# Nanobody substitutions against a Spirulina TIGR03792 family protein

The target is a TIGR03792 family protein from Spirulina.

Target sequence: MINEWLRFRVNPELREKFIQLDQEIWDGAIATAPGYLGKEVWLGESPDEVVVIVHWESYPLWKSVPQDLVDATEAEFSAQMGAENYQLLEGRGYSIRKLPHN

Starting nanobody, numbered sequentially: QVQLQESGGGLEQPGGSLRLSCATSGVTDSSNDLGWYRQAPGKQRELVATFLSGGDTIYADFVEGRFTISRDNAKNTVYLQMNGLRPEDTAVYYCHAEKITKPGGYGDEYWGQGTQVTVSS

The two are predicted to dock like this:
């Protein structure tokens, strides 16, 4: 299993809106994708940071999400959120060696 | 500017070995997935092995321990050591790099021109 790890800076007044739109738009687009297993959203003490963790069954299934779907979903998200209100700082892929309930 | 150039392909017998090389430029090891895909004629391109940007290495199931990915950062080169070659390993092998730049885990992709591996019976 593979984790998609995404770290964002967000306008702190709009962090809850970011999380709401992520659920409505991004989850709405990818929740039925082959190999999608779920998503976590992490918050820390900094009000301008959001970490999104997407769980995938495999690397090939994660990377099989159509580019057109990704681009259209991001365009809709950006239009509603406002492009100036968030920024992807870093994205990484991690292998899962041990499951959370094991 | 990212550039990838493969070498080391050729003709081999079943059970034989080949070592593929990919010379890289403009790729940062800690920020990219970097590895190998293959494509047989009439088939879709498929993962063989890659270094993940998070630091681990993954192999496709069909590798079955026969191939090893490695790298030499001083030479900016990634390798695929292929042992126990089978006729079904016949394909064009591509070096591939990707950096996550968009939500959804997609980003800038780079491909080499490919190197042919042929395993005869």
């Amino acid at each position: 299993m593979i984790n998609e790890w995404l770290r964002f800076r967000v306008n702190p007044e709009l962090r809850e809106k970011f999380i709401q739109l992520d659920q409505e738009i991004w989850d709405g687009a990818i929740a039925t994708a082959p190999g999608y297993l779920g998503k976590e959203v992490w918050l820390g003490e900094s009000p301008d940071e959001v970490v999104v963790i997407v769980h995938w069954e495999s690397y090939p299934l994660w990377k099989s999400v159509p580019q057109d779907l990704v681009d259209a979903t991001e365009a809709e998200f950006s239009a509603q959120m406002g492009a100036e209100n968030y920024q992807l700082l870093e994205g990484r892929g991690y292998s899962i060696r041990k499951l959370p309930h094991n | 500017q990212v550039q990838l150039q493969e070498s080391g392909g050729g003709l081999e017998q079943p059970g034989g070995s080949l070592r593929l090389s990919c010379a890289t430029s403009g790729v940062t090891d800690s920020s990219n997935d970097l590895g190998w895909y293959r494509q047989a004629p009439g088939k879709q391109r498929e993962l063989v092995a890659t270094f993940l940007s998070g630091g681990d290495t993954i192999y496709a199931d069909f590798v079955e321990g026969r191939f090893t990915i490695s790298r030499d950062n001083a030479k900016n080169t990634v390798y695929l050591q292929m042992n126990g070659l089978r006729p079904e390993d016949t394909a064009v092998y591509y070096c591939h790099a990707e950096k996550i730049t968009k939500p959804g885990g997609y980003g800038d992709e780079y491909w080499g021109q490919g190197t042919q591996v042929t395993v005869s019976s």

All structures, and every verdict on whether binding rises, falls or holds, are computed rather than measured.

## The binder loops at target Arg92, Glu4 and Lys63

With S53R+G105M, affinity will probably fall far below that of the starting design, our initial running best. Binder Ser53 in CDR2 hydrogen-bonds to target Arg92 and Gly93, while Gly105 in CDR3 bonds through its backbone to target Glu4 and Lys63. The mutant has no reliable docked structure. Charge repulsion from Arg92 and crowding at the glycine site are both plausible causes.

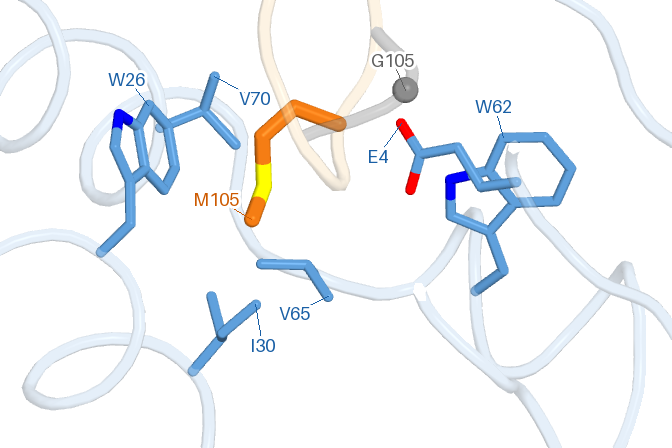
G105M near target Glu4, Trp26 and Trp62, with the old side chain gray, the new one orange and target residues blue. Here and below, any dashes link polar atoms that lie close in one sampled model; the text counts only contacts that most of the models share.

The D33Y+G105L mutant, modelled with the target, appears a far weaker binder. Asp33 in CDR1 normally lies against target Tyr59 and hydrogen-bonds to it, and Gly105 again gives way to a bulky residue. The complex is too uncertain to show which substitution does the harm.

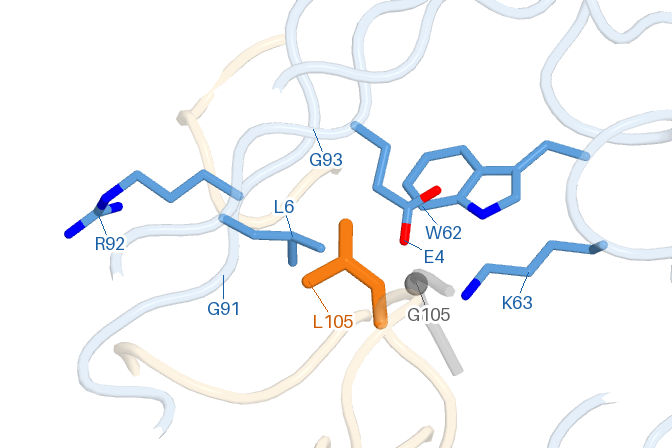
G105L near target Glu4, Trp62 and Lys63.

S53L+I100N against the running best: the predicted advantage goes to the running best. Leu53 still touches target Arg92 but loses the serine's hydrogen bonds. In CDR3, Asn100 gains a bond to target Lys63 and keeps Gly91, but gives up the isoleucine's contacts with Trp62 and Arg92. The new bond apparently does not cover these losses.

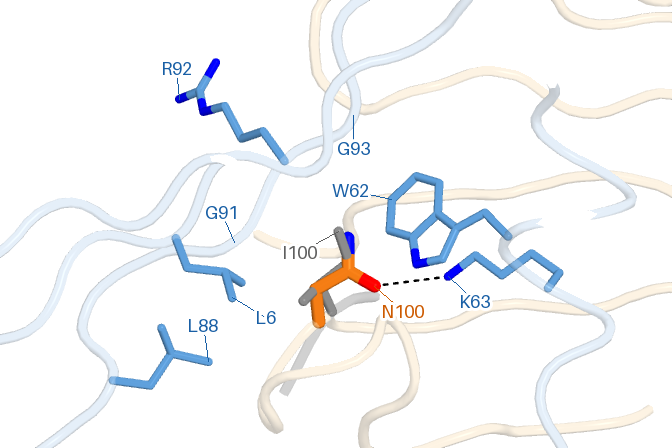
I100N among target Trp62, Lys63, Gly91 and Arg92.

The predicted outcome of P103V+G105W is a loss of binding. Binder Pro103 rests against target Phe8, Trp26 and Glu74, whereas valine only grazes Glu74. Trp105 reaches target Leu6 and Trp26, but the backbone bonds from positions 104 and 105 to Glu4 disappear. The large ring may gain hydrophobic contact at the price of displacing the loop.

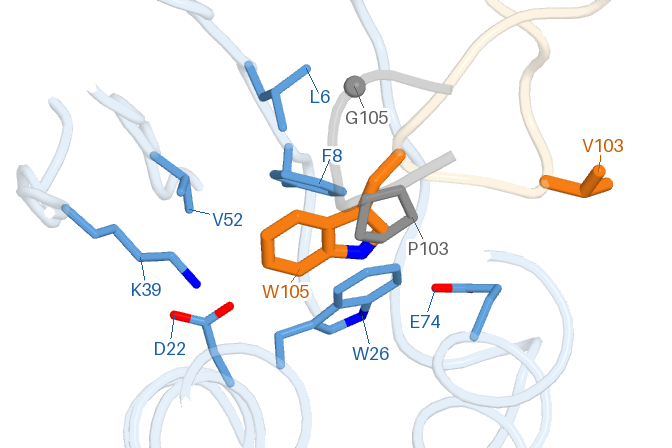
G105W and P103V near target Leu6, Phe8 and Trp26, with the old binder laid onto the new pose.

## CDR2 beside target Tyr59 and the Gly93 strand

Modelling L52D+S53R suggests much poorer binding. Binder Leu52 spans target Tyr59, Gly93, Tyr94 and Ser95, a surface where a carboxylate would probably pay to shed its water. Arginine again replaces the serine beside target Arg92. No dependable pose emerges, so both explanations remain inferences.

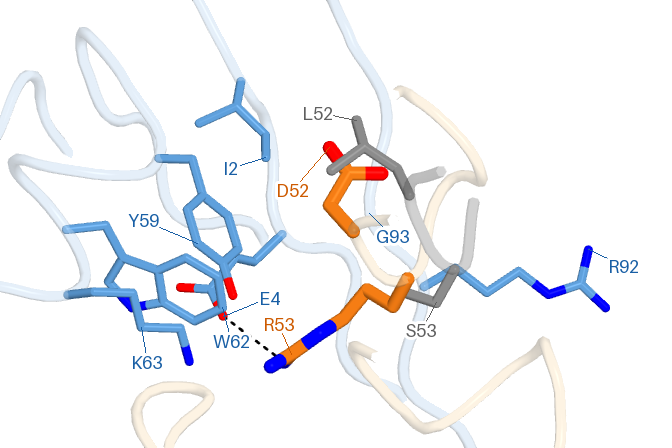
S53R and L52D near target Tyr59, Arg92 and Gly93.

L52R+Y106E is flagged for a possible large affinity loss. It puts the opposite charge at position 52 and removes the CDR3 ring that lies against target Gln67 and Val70. The model cannot place this mutant with confidence. Charge of either sign may be a poor substitute for Leu52, although neither is tested alone.

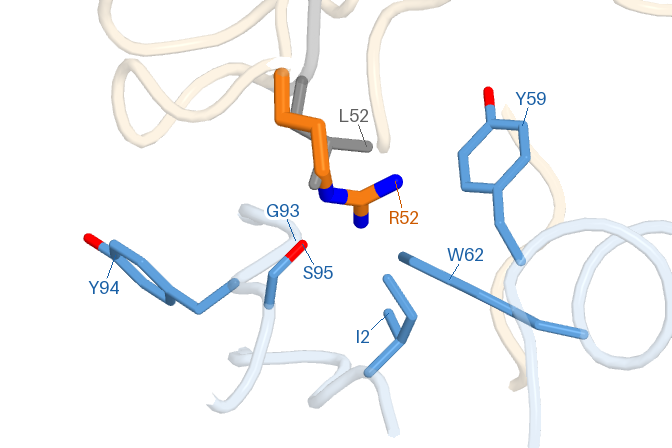
L52R near target Tyr59, Gly93, Tyr94 and Ser95.

## The CDR3 tip at target Trp26, and the Tyr59 contacts

With D56E+G104V, affinity will probably stay about the same. In CDR2, Glu56 touches target Ser95 but lacks the aspartate's hydrogen bond. Val104 keeps the backbone bond to target Glu4, loses the one to Trp62, and nestles among Trp26, Ile30, Trp56, Val65 and Val70. This hydrophobic pocket seems to have room for a side chain, though losses elsewhere may cancel any benefit. Neither substitution is kept.

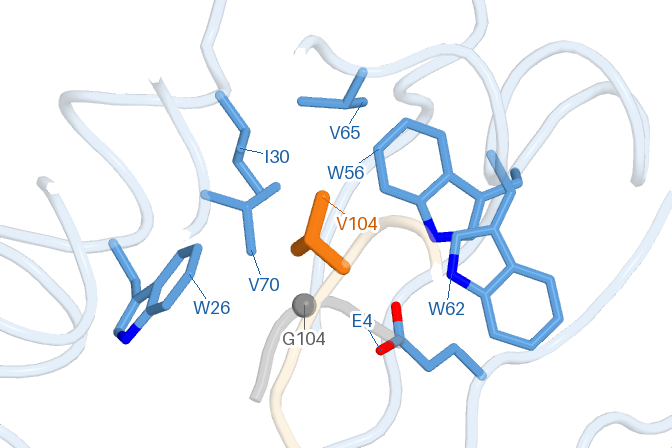
G104V among target Trp26, Ile30, Trp56, Val65 and Val70.

In the modelled complex, T101L+P103D looks like a weaker binder. CDR3 position 101 only brushes target Leu88 with either side chain. Asp103 makes no lasting contact where proline met target Phe8, Trp26 and Glu74, and binder Lys102 loses its salt bridge to target Asp71. As with valine, the loop may miss proline's shape and stiffness.

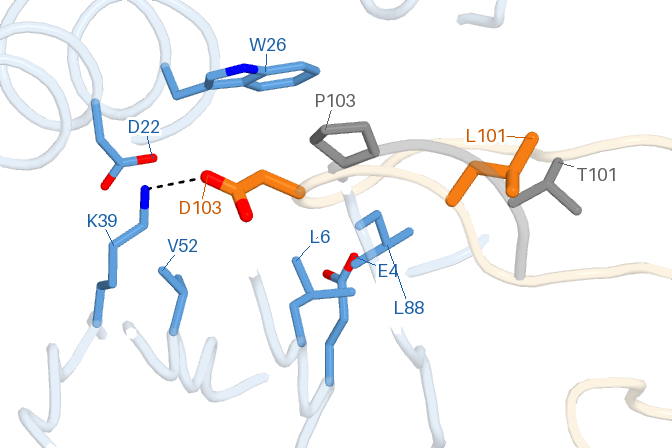
P103D and T101L near target Leu6, Trp26 and Leu88.

D33E+I58R against the running best: the prediction strongly favors the running best. Binder Asp33 and CDR2 Ile58 both touch target Tyr59, and the mutant yields no trustworthy complex. Lengthening one side chain while charging the other may disrupt the fit around that ring.

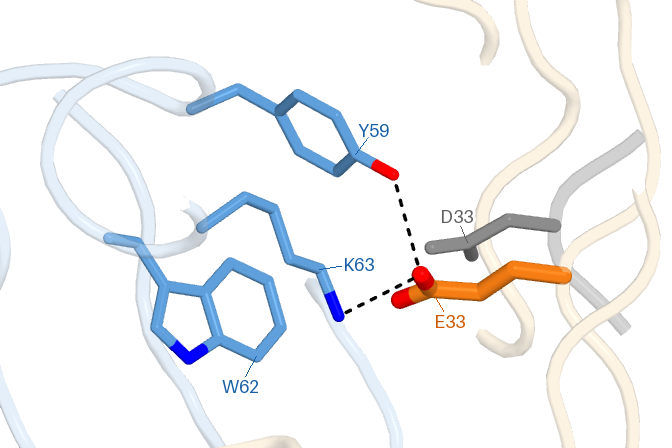
D33E near target Tyr59, Trp62 and Lys63.

The expected outcome of G104Y+G105S is a gain in binding. Tyr104 retains the backbone bond to target Glu4, lays its ring against Trp26, Ile30 and Val54, and hydrogen-bonds to Lys39. Ser105 gives up Glu4 but bonds to target Lys63, Val65 and Gln67. Binder Pro103 leaves target Phe8 and Trp26, while Lys102 and Tyr106 gain bonds to Gln67. An aromatic anchor beside a small polar residue seems to suit this site, and the pair becomes the running best.

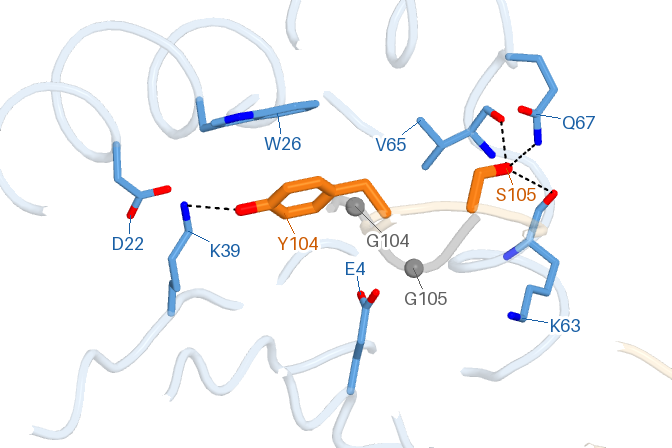
G104Y and G105S among target Glu4, Trp26, Lys39, Val65 and Gln67.

## CDR2 and CDR3 around target Gly91 to Tyr94

The calculation for S53N+I58S suggests poorer binding. Asn53 preserves the serine's contacts and adds a hydrogen bond to the backbone of target Gly91. Ser58, however, hardly reaches target Tyr59, and binder Leu52 loses Ser95. Reduced hydrophobic cover for Tyr59 is a plausible cost, though the pair cannot be separated.

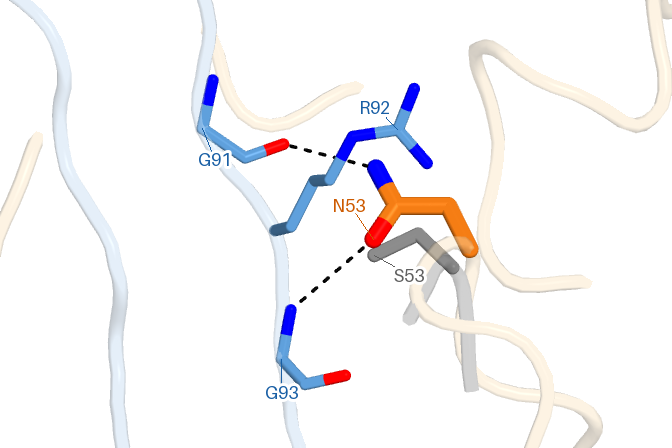
S53N beside target Gly91, Arg92 and Gly93.

G54D+I100Q is flagged for a possible affinity gain. In CDR2, Asp54 trades the glycine's backbone bond to target Gly93 for contact with Tyr94. Gln100 loses target Arg92 but keeps Gly91 and Trp62, the latter of which the shorter asparagine missed. Binder Leu52 shifts from the Gly93 strand toward target Ile2. These contacts do not clearly explain the gain. Both substitutions join the running best.

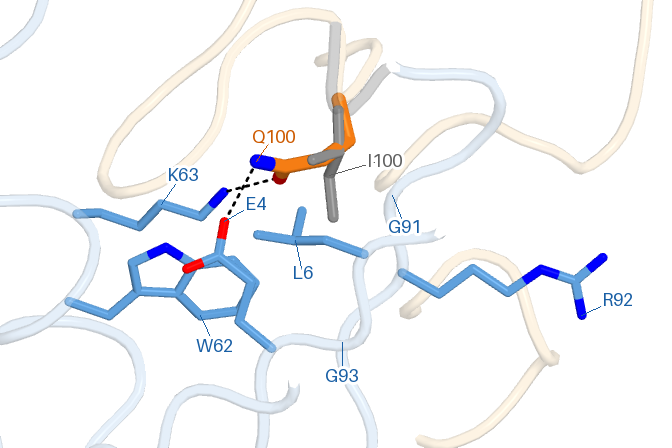
I100Q among target Glu4, Trp62, Lys63 and Gly91.

With S53R+K102Y, affinity will probably drop sharply. Binder Ser53 now only skims target Arg92, while Lys102 bonds to target Gln67 and forms a salt bridge with Asp71 that tyrosine cannot reproduce. No credible pose results, as with every mutant carrying Arg53, so the lysine's share of the loss is unclear.

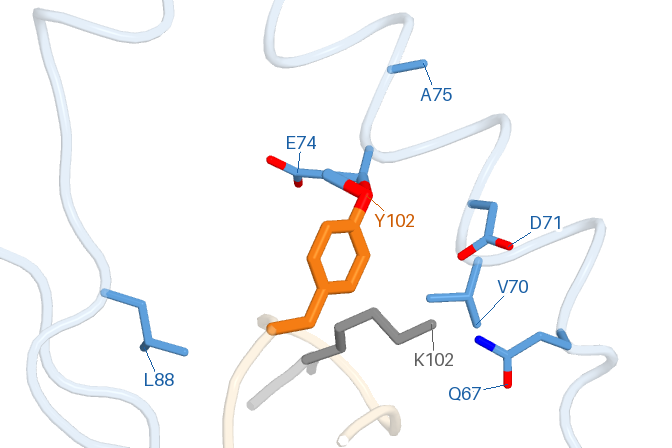
K102Y near target Gln67, Asp71 and Glu74.

The D54G+Y104F mutant, as modelled, seems a much weaker binder. Gly54 recovers its backbone bond to target Gly93. Phe104 occupies the same pocket as tyrosine but has no hydroxyl for target Lys39, and binder residues 102, 105 and 106 all lose their bonds to target Gln67. The hydroxyl may help position the whole loop, though reverting Asp54 could also contribute.

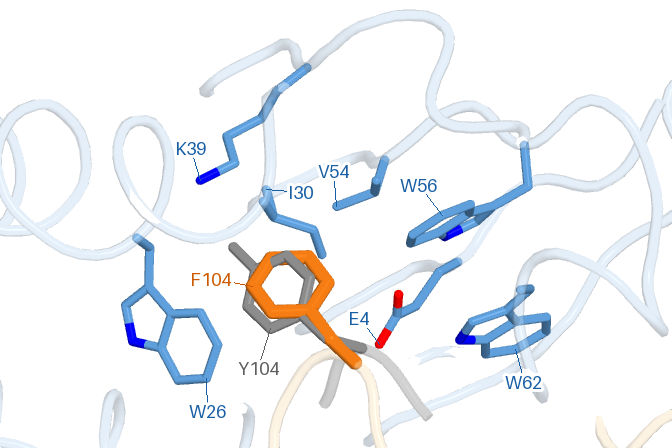
Y104F among target Trp26, Ile30, Lys39 and Val54.

## CDR3 at target Gln67, with the CDR1 and CDR2 flank

D29S+Y106K against the running best: the predicted advantage goes to the mutant. CDR1 position 29 has no persistent target contact before or after. Lys106, like the tyrosine, lies against target Lys63 and bonds through its backbone to Gln67. Binder Glu98 gains contact with Lys63, while Ser105 loses a bond to it. The contacts explain little, but a more positive binder may suit this acidic target. The pair is carried forward.

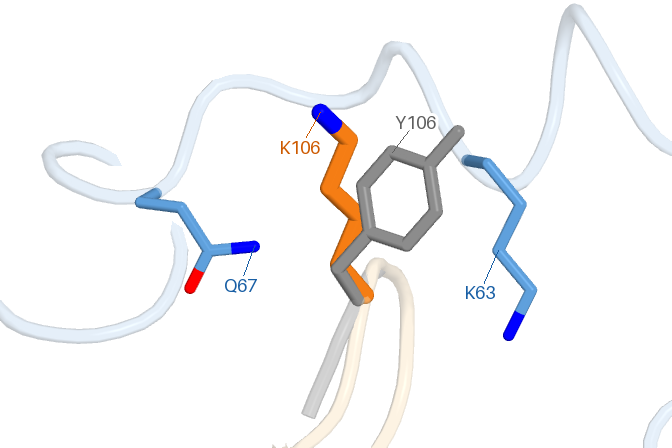
Y106K beside target Lys63 and Gln67.

The computed outcome of D33E+S105G is a large loss of binding. Glu33 keeps the bond to target Tyr59 and adds a salt bridge to Lys63. Gly105 bonds to Lys63 but gives up the serine's hold on target Val65 and Gln67, and binder Ser30 and Ser53 lose their bonds to target Arg92. The missing hydroxyl may matter, but Glu33 is also suspect, having appeared in another poorly rated mutant.

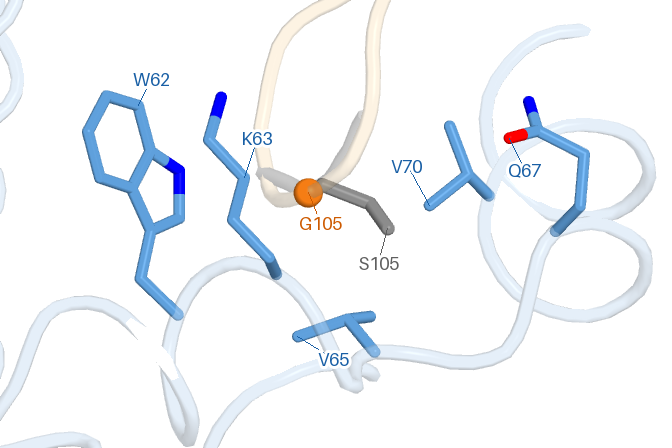
S105G near target Lys63, Val65 and Gln67.

Modelling S30H+L52I suggests essentially unchanged binding. CDR1 position 30 bonds to target Arg92 through its backbone, which histidine does equally well. Ile52 keeps target Tyr59 but loses Ile2 and Tyr94, and binder Ser53 and Asp54 also shed contacts. Hydrophobic cover for Tyr59 may be the main job of position 52. The running best stays as it is.

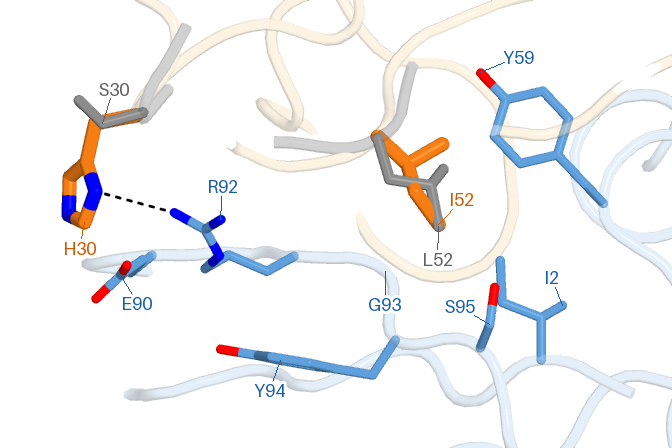
L52I and S30H near target Tyr59, Arg92 and Tyr94.

L52Q+S105L is flagged for a possible steep fall in affinity. Gln52 brings a polar group to target Tyr59 and Gly93 and loses Ile2 and Tyr94. Leu105 abandons the serine's bonds to target Val65 and Gln67, bonds through its backbone to Glu4 and Trp62, and enters the Trp26 and Ile30 pocket. It may compete there with binder Tyr104. Binder Ser30 and Ser53 also lose their bonds to target Arg92.

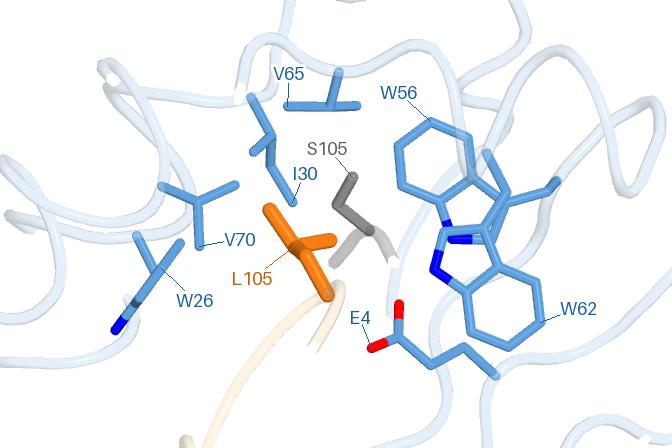
S105L among target Trp26, Ile30, Trp56, Val65 and Val70.

## What the target wants from a binder

The overall best carries D29S+G54D+I100Q+G104Y+G105S+Y106K and is predicted to bind far better than the start, with a confidently modelled interface.

Final sequence: QVQLQESGGGLEQPGGSLRLSCATSGVTSSSNDLGWYRQAPGKQRELVATFLSDGDTIYADFVEGRFTISRDNAKNTVYLQMNGLRPEDTAVYYCHAEKQTKPYSKGDEYWGQGTQVTVSS

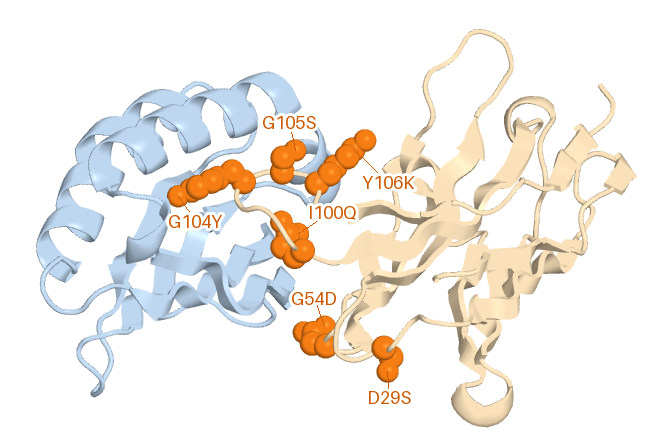
The whole final complex, with the target pale blue, the binder pale orange and side chains that differ from the start as orange spheres.

In CDR3, the predictions favor Tyr104, with its ring against target Trp26, Ile30 and Val54, its hydroxyl at Lys39 and its backbone at Glu4. Next to it they favor a small hydrogen-bonding residue, Ser105, for target Val65 and Gln67. Gln100 offers enough length to touch target Trp62 and, in the final model, bonds to Glu4 and Lys63. Binder Glu98 and Lys102 supply charge partners for target Lys63 and Asp71, Pro103 rests on Leu6, and position 106 accepts lysine.

On the other flank, the models favor surrounding target Tyr59 with binder Asp33, framework Leu47, Thr50 and an aliphatic residue at 52. Binder Ser30 and Ser53 hydrogen-bond to target Arg92, Asp54 lies against Tyr94, and Asp56 engages Ser95 and Arg97.

The predictions disfavor bulky hydrophobic residues at binder position 105, charged or polar ones at 52, arginine at 53, larger side chains at 33, and replacing Pro103 or Ile58. Every substitution was tested in a pair, so these preferences are inferences, firmest where they recur with different partners.